# Reshaping a nanobody interface against a DUF4258 protein

The target is a DUF4258 domain-containing protein from Candidatus Giovannonibacteria.

Target sequence: MDYELTRHAKERMTERRISEKLLESAILHPNKLLYDEKDKIMFKKLYAGDKRLLIVVAERAKNNLKIITIIDTSKPEEYL

Starting nanobody, numbered sequentially rather than by an antibody scheme: QVQLVQSGGGLVQAGGSLRLSCAASVRLSDLSVSGWYRQAPGKQRELVADIITGVLIFYADSGKGRFTISRDNAKNTVYLQMNRLKPEDTAVYYCHAIQRSDDDEDAWGQGTQVTVSS

Backbone model:
Amino acid sequence: MDYELTRHAKERMTERRISEKLLESAILHPNKLLYDEKDKIMFKKLYAGDKRLLIVVAERAKNNLKIITIIDTSKPEEYL
Amino acid sequence: QVQLVQSGGGLVQAGGSLRLSCAASVRLSDLSVSGWYRQAPGKQRELVADIITGVLIFYADSGKGRFTISRDNAKNTVYLQMNRLKPEDTAVYYCHAIQRSDDDEDAWGQGTQVTVSS
Repeated sequence: MDYELTRHAKERMTERRISEKLLESAILHPNKLLYDEKDKIMFKKLYAGDKRLLIVVAERAKNNLKIITIIDTSKPEEYL
Repeated sequence: QVQLVQSGGGLVQAGGSLRLSCAASVRLSDLSVSGWYRQAPGKQRELVADIITGVLIFYADSGKGRFTISRDNAKNTVYLQMNRLKPEDTAVYYCHAIQRSDDDEDAWGQGTQVTVSS
């Protein structure tokens, strides 16, 4: 699936040291996938031995996903 | 371009409370993400809380249990209620939003100083 990163999403990934490989893993093999009525998609991926959770927030564009932000937390049980 | 106008903030003693407000120039339902960041002197700006519209509210660990993000759709306003403030919460607080219609541009409020004295 093709995706593109917004400037904000790139900045968030740099701040949190999230690799593009991990981002792609979350999109391709999420632990949980959520939709809302306004074309927002959330990919939730456990990593680091299930101790951390990456949430990738995207909006569906015509032919791809636009990654608008990411959230990274050490408390996966609160947000999964 | 979304405009975000902040109010609130100021000087408060440790243990006190403040509520920050952020009025948006569009309906809040038109925002994909809205939330609060803060930046202390000499430090990197950090996420405090985010609303992912319709799906999730996230709190960073630094304010979890003390800070509450909320919104009033009728007033197009997002709030950050900060309780049990600590000197470590001293920072400039910024409202942030991403509108669904223009995907490469996010919007920032002008910033408001919060100073917590011991």

All structures and binding outcomes here are computed predictions, and none has been measured.

## CDR3 and CDR1

The first mutant combines R100N and D103G in the binder's CDR3, and predicted affinity decreases sharply relative to the starting design, which serves as the reference. In that design R100 lies near the like-charged target K38, while D103 sits near target E4 and forms a salt bridge with target K66. The mutant cannot be placed reliably on the target. Losing the bridge and loosening the loop with glycine may outweigh any relief from repulsion, though the replacements are not tested separately.

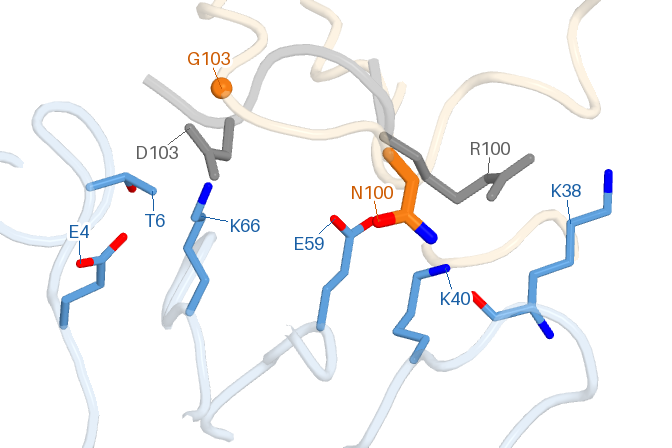
R100N and D103G, laid onto the reference pose near target E4, K38 and K66, with old side chains gray, new ones orange and target residues blue. The close-ups each come from a single predicted structure, whose polar contacts are dashed; the description keeps to bonds found in a majority of the models.

S32Y, in CDR1, is predicted to be strongly deleterious. The binder's serine forms a hydrogen bond with E59 on a target strand, and with tyrosine there is no dependable binding pose. Both side chains carry a hydroxyl, but tyrosine holds it much farther from the backbone, on a ring that may not fit here.

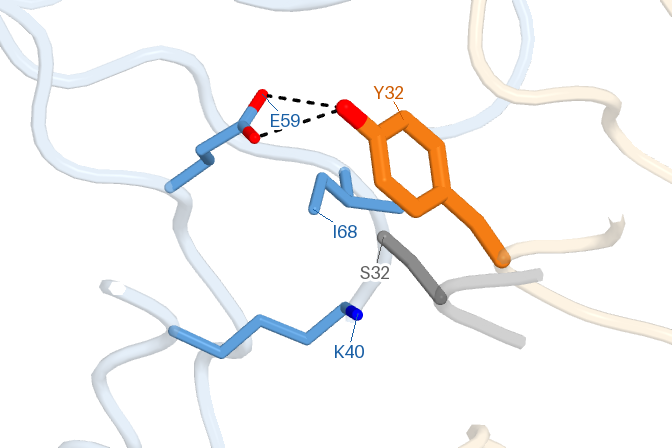
S32Y beside target K40, E59 and I68.

## CDR2 and its surroundings

With S29D in CDR1 and Y59I in CDR2, predicted affinity increases. Binder position 29 makes no consistent contact before or after. Position 59 keeps its hydrogen bond to target Y79, which uses the binder's backbone and so needs no particular side chain. Elsewhere, framework D61 gains hydrogen bonds to target T73 and S74, and binder I98 takes over from V33 against target I68. The benefit may thus be indirect, and neither replacement can claim it alone. This mutant becomes the reference.

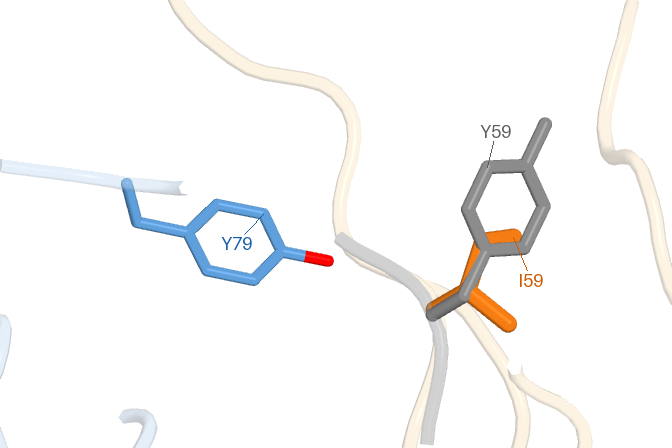
Y59I next to target Y79.

L56I, also in CDR2, causes a large drop in predicted affinity. The leucine nestles among target M42, I55 and Y79, whereas isoleucine reaches only M42. Binder V55 also loses its contacts with target K40 and M42, and S32 its bond to target E59. Isoleucine is just as hydrophobic but branches closer to the backbone, so this patch appears to select for shape.

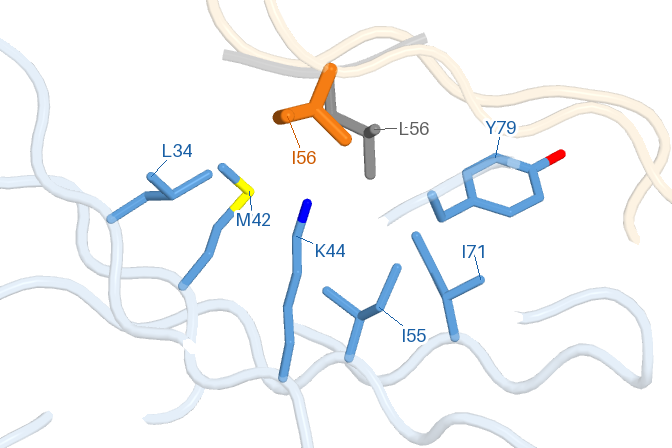
L56I among target M42, I55 and Y79.

Pairing I52W in CDR2 with H96Q in CDR3 is predicted to be highly deleterious. In the reference, I52 rests against target K40, V57 and I71, and H96 against target H8. No convincing complex emerges for the mutant. Tryptophan may crowd the target's strands, and glutamine gives up the histidine ring, but their shares of the loss are unknown.

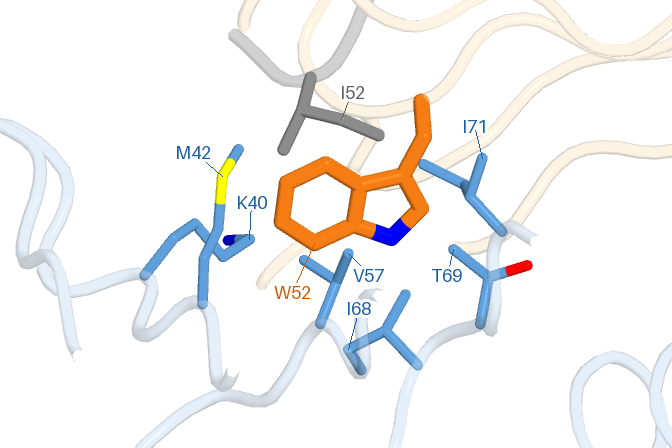
I52W near target K40, V57 and I71.

The next mutant carries S32G, I52G and I98P, one replacement in each CDR, and predicted affinity falls steeply. It removes the serine that bonds to target K40 and E59, the isoleucine covering target V57 and I71, and the isoleucine against target H8 and I68. Its placement is uncertain. Glycine leaves nothing to fill these spaces and proline restricts the backbone, so any of the changes could contribute.

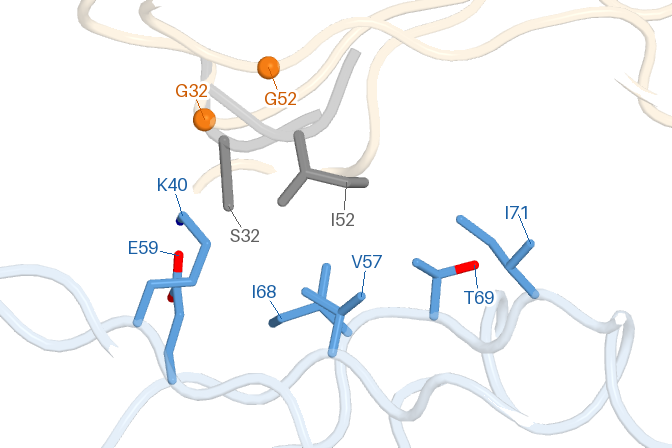
I52G and S32G, laid onto the reference pose near target K40, V57, E59 and I71.

I59V and I98V each trim a single carbon, yet together they are predicted to be strongly deleterious. Binder V59 keeps the backbone bond to target Y79, while V98 still meets target H8 but no longer reaches I68. Framework Y37 loses target H8 and R12, and S32 loses target E59. New contacts, including a salt bridge from binder R100 to target E59, apparently do not compensate for this rearrangement.

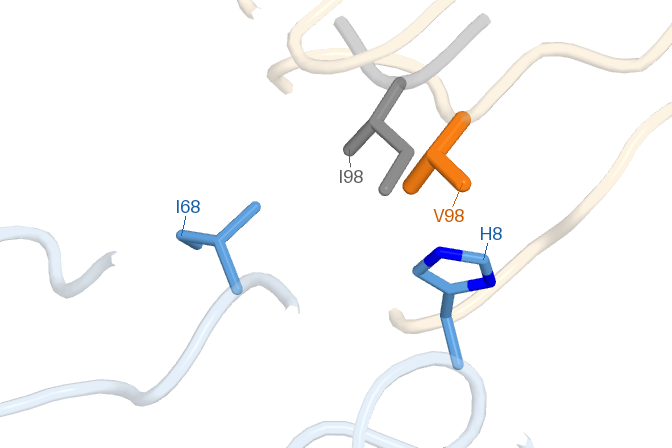
I98V beside target H8 and I68.

D50S in CDR2 lowers predicted affinity. The aspartate only grazes target I71, and serine makes no lasting contact. More distant interactions also disappear: the bond from binder D61 to target T73 and the salt bridge from binder E105 to target R7. D50 may help position the binder, since its own contact explains little.

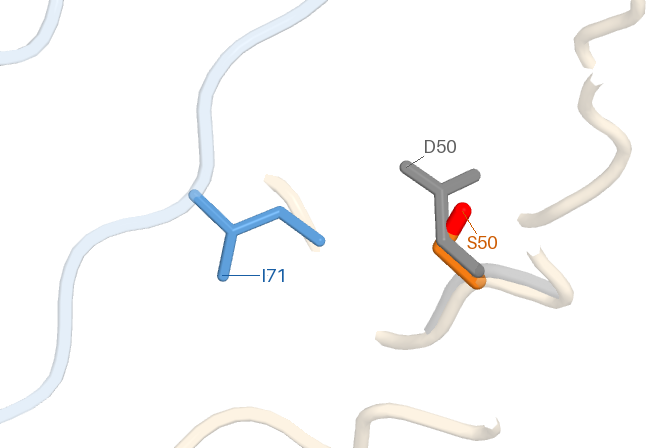
D50S near target I71.

## Charges facing the target's first helix

E105Q in CDR3 is predicted to be neutral. The glutamate forms a salt bridge with R7 on the target's first helix, and the uncharged glutamine merely brushes that arginine. The bridge seems dispensable, as exposed charge pairs often are because water competes for both partners. The reference keeps E105.

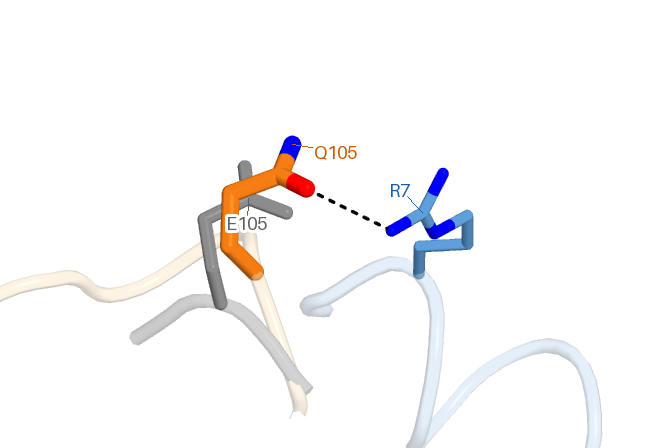
E105Q beside target R7.

Predicted affinity decreases greatly when S32R is combined with D106S in CDR3. In the reference, S32 bonds to target K40 and E59, while D106 bonds to target H8 and lies near the like-charged E11. The mutant has no trustworthy pose. Arginine could in principle pair with E59, but it also brings bulk and positive charge next to K40. This mutant alone cannot assign the loss to either replacement.

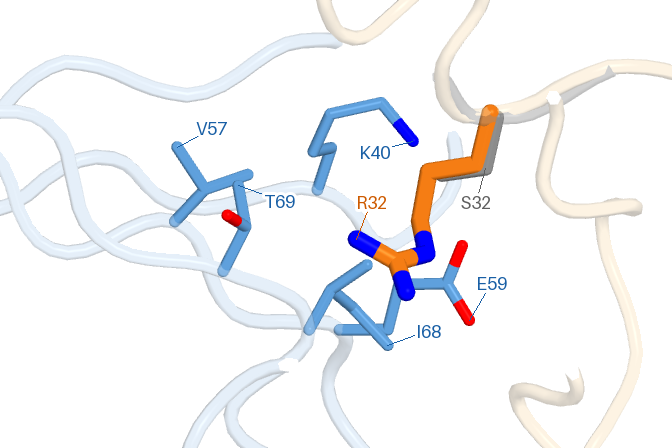
S32R, laid onto the reference pose near target K40 and E59.

S32E, I98L and E105R together leave predicted affinity about unchanged. The binder, however, adopts a different pose. Its E32 leaves target K40 and E59 to form a salt bridge with R12 and hydrogen bonds with H8 and T69. L98 meets target I71 and Y79 instead of H8 and I68, and R105 has no stable partner. The tie therefore does not show that the original pose tolerates these replacements, and they are not carried forward.

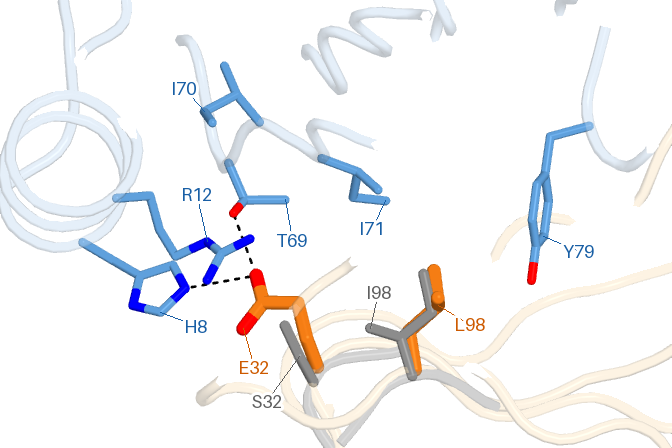
S32E and I98L near target H8, R12, T69, I71 and Y79, with the old binder laid onto the new pose.

## The face of the target's strands

A mutant with V55H and I57E in CDR2 and D104Y in CDR3 is predicted to be strongly beneficial. H55 preserves the valine's contacts with target K40 and M42 and adds a hydrogen bond to D36. Binder position 57 stays marginal, just skimming target Y79. Y104 exchanges a salt bridge with target K66 for a broad contact across T6, E59, K66 and I68, with a hydrogen bond to E59.

Both new rings combine surface coverage with a polar group, which plausibly suits strands that mix charged and hydrophobic side chains. Binder I52 also gains target M42, and R100 bonds to the backbone of target K38. The individual contributions are unresolved, and all three replacements enter the reference.

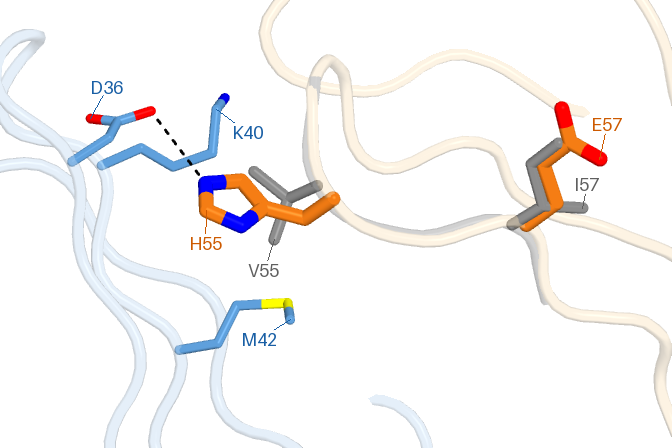
V55H and I57E, with target D36, K40 and M42.

L56F brings a severe decrease in predicted affinity. Leucine fits against target M42 and Y79, but the phenylalanine mutant does not settle into a credible pose. Taken with L56I, this suggests that the site accommodates neither earlier branching nor a larger, rigid ring.

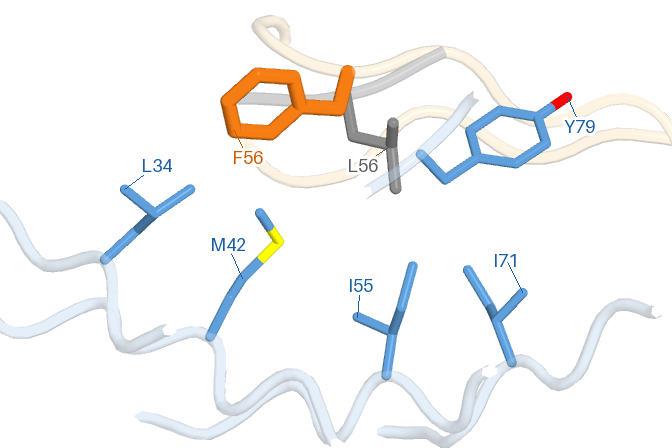
L56F, laid onto the reference pose near target M42, I55 and Y79.

The combination of S32L, Y104V and D106N is predicted to be very deleterious. It alters the binder residues that hydrogen-bond to target E59 (S32 and Y104) and one that bonds to target H8 (D106). The resulting complex is too uncertain to interpret. Neither leucine nor valine offers E59 a hydroxyl, and valine covers much less surface than tyrosine, so several causes are possible.

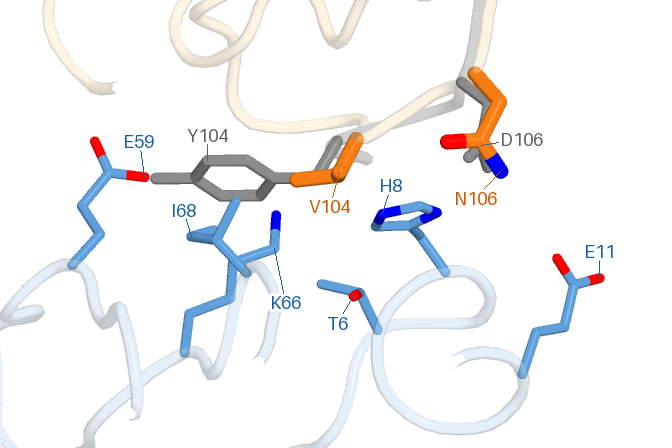
Y104V and D106N near target T6, H8, E59, K66 and I68.

With Y104E alone, predicted affinity decreases sharply. Glutamate keeps the contact with target T6 but loses E59, K66 and I68, and it places a negative charge near target E4. Lost coverage and repulsion probably both count. This single replacement supports tyrosine as an important part of the interface, although it does not divide up the earlier three-way gain.

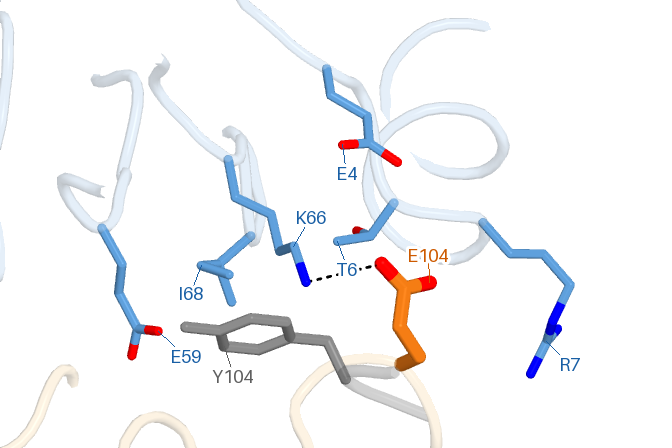
Y104E among target E4, T6, E59, K66 and I68.

S32N is predicted to be deleterious. Asparagine keeps the backbone bond to target K40 and adds another bond to that residue, but gives up target E59. Binder I52 also loses target M42, and R100 loses its bond to the backbone of target K38. In this pose, even a modestly larger polar side chain seems to fit less well than serine.

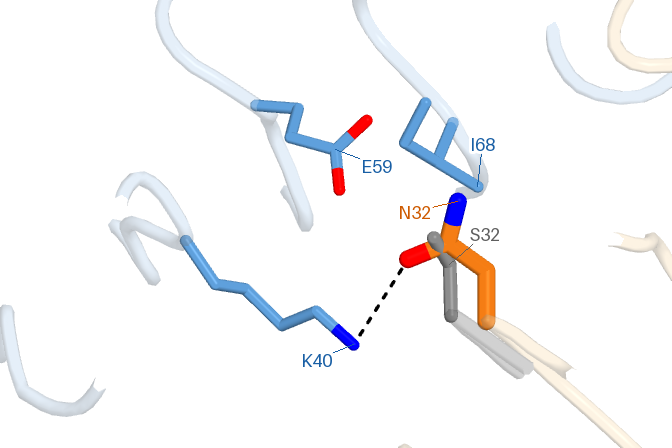
S32N beside target K40, E59 and I68.

## Around target H8

T53G in CDR2 together with H96R in CDR3 reduces predicted affinity. Arginine maintains the histidine's hydrogen bond and close contact with target H8, while glycine drops the threonine's faint contact with target K40. Binder I52 loses target I71, and H55 loses target K40. A more flexible CDR2 could explain those losses, but an effect of the arginine cannot be excluded.

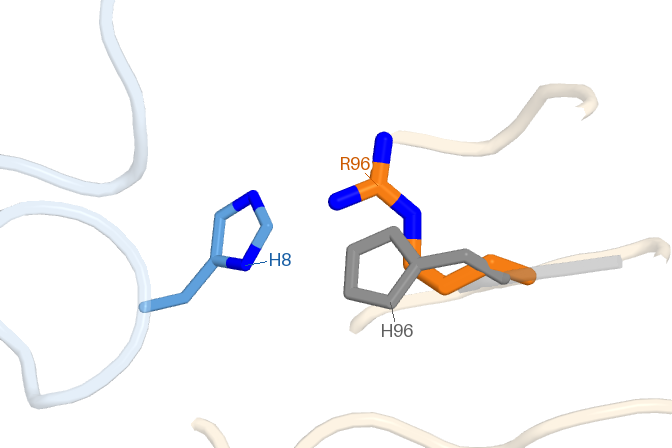
H96R next to target H8.

E57I, H96N and D106H are jointly predicted to be highly deleterious. E57 has little contact with the target, whereas H96 and D106 both lie against target H8 and hydrogen-bond to it. The mutant yields no reliable binding arrangement. Changing both of these partners may disrupt the fit around H8, though the cause is not isolated.

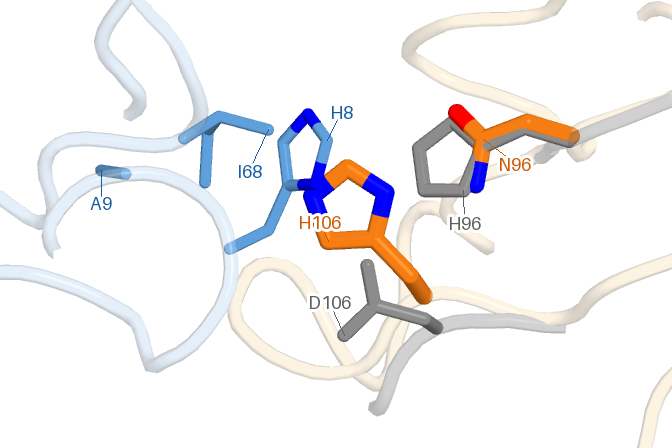
D106H and H96N, laid onto the reference pose near target H8, A9 and I68.

D106S, now on its own, is predicted to be beneficial and is carried forward. Serine gives up the aspartate's hydrogen bond and retains only a glancing contact with target H8, so the contacts do not directly explain the gain. One possibility is that it removes an unfavorable charge, since D106 lay near target E11 in an earlier reference. The result also points to S32R as the likelier cause of the loss when the two were paired, although the background has since changed.

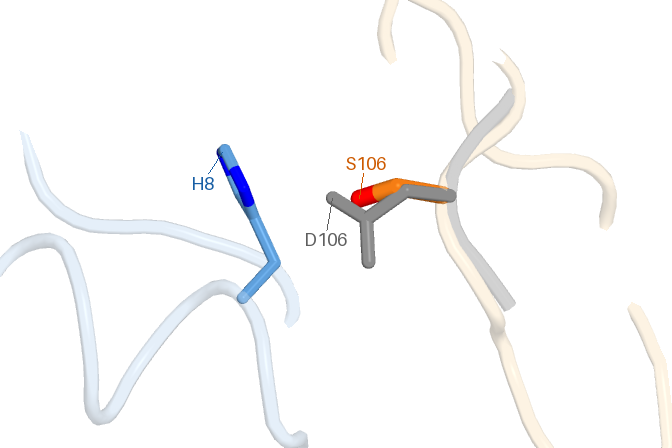
D106S beside target H8.

## The assembled interface

The best design carries S29D, V55H, I57E, Y59I, D104Y and D106S. Its predicted affinity is far higher than that of the starting nanobody, and its interface is modelled with confidence.

Final sequence: QVQLVQSGGGLVQAGGSLRLSCAASVRLDDLSVSGWYRQAPGKQRELVADIITGHLEFIADSGKGRFTISRDNAKNTVYLQMNRLKPEDTAVYYCHAIQRSDDYESAWGQGTQVTVSS

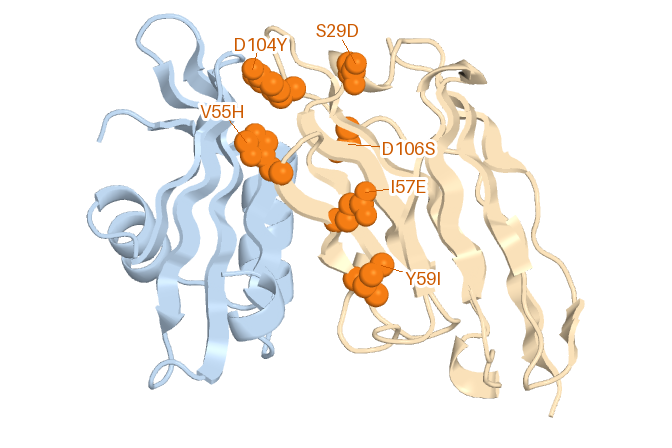
The final complex, with the target pale blue, the binder pale orange and side chains that differ from the start shown as orange spheres.

## What this target wants from a binder

The predictions favor a closely fitted hydrophobic center in CDR2. Binder I52, L56 and F58 cover target M42, V57, I71 and Y79. Leucine is preferred at 56 over both isoleucine and phenylalanine. Tryptophan and glycine at 52 appear only in combinations that fare badly, and F58 is untested.

Around this center, they favor rings that can also form hydrogen bonds: histidine at 55 toward target D36, and tyrosine at 104 across target T6, K66 and I68, bonding to E59. Position 32 does best with a small serine between target K40 and E59, and D50 is worth keeping despite its minimal contact.

Target H8 is held by binder Y37, H96 and I98, with a small, uncharged serine preferred at 106. Binder R100 pairs with target D39 and E59, and framework R45 and K64 form salt bridges with the target's helices. The charge at 105 appears optional, and position 59 bonds through its backbone.

The modelled outcomes argue against bulk at 32, a reshaped side chain at 56, glutamate at 104, and shortening I59 and I98 together. They favor judging each replacement by the whole interface, because a conservative change can unsettle distant contacts and a lost hydrogen bond can accompany a predicted gain.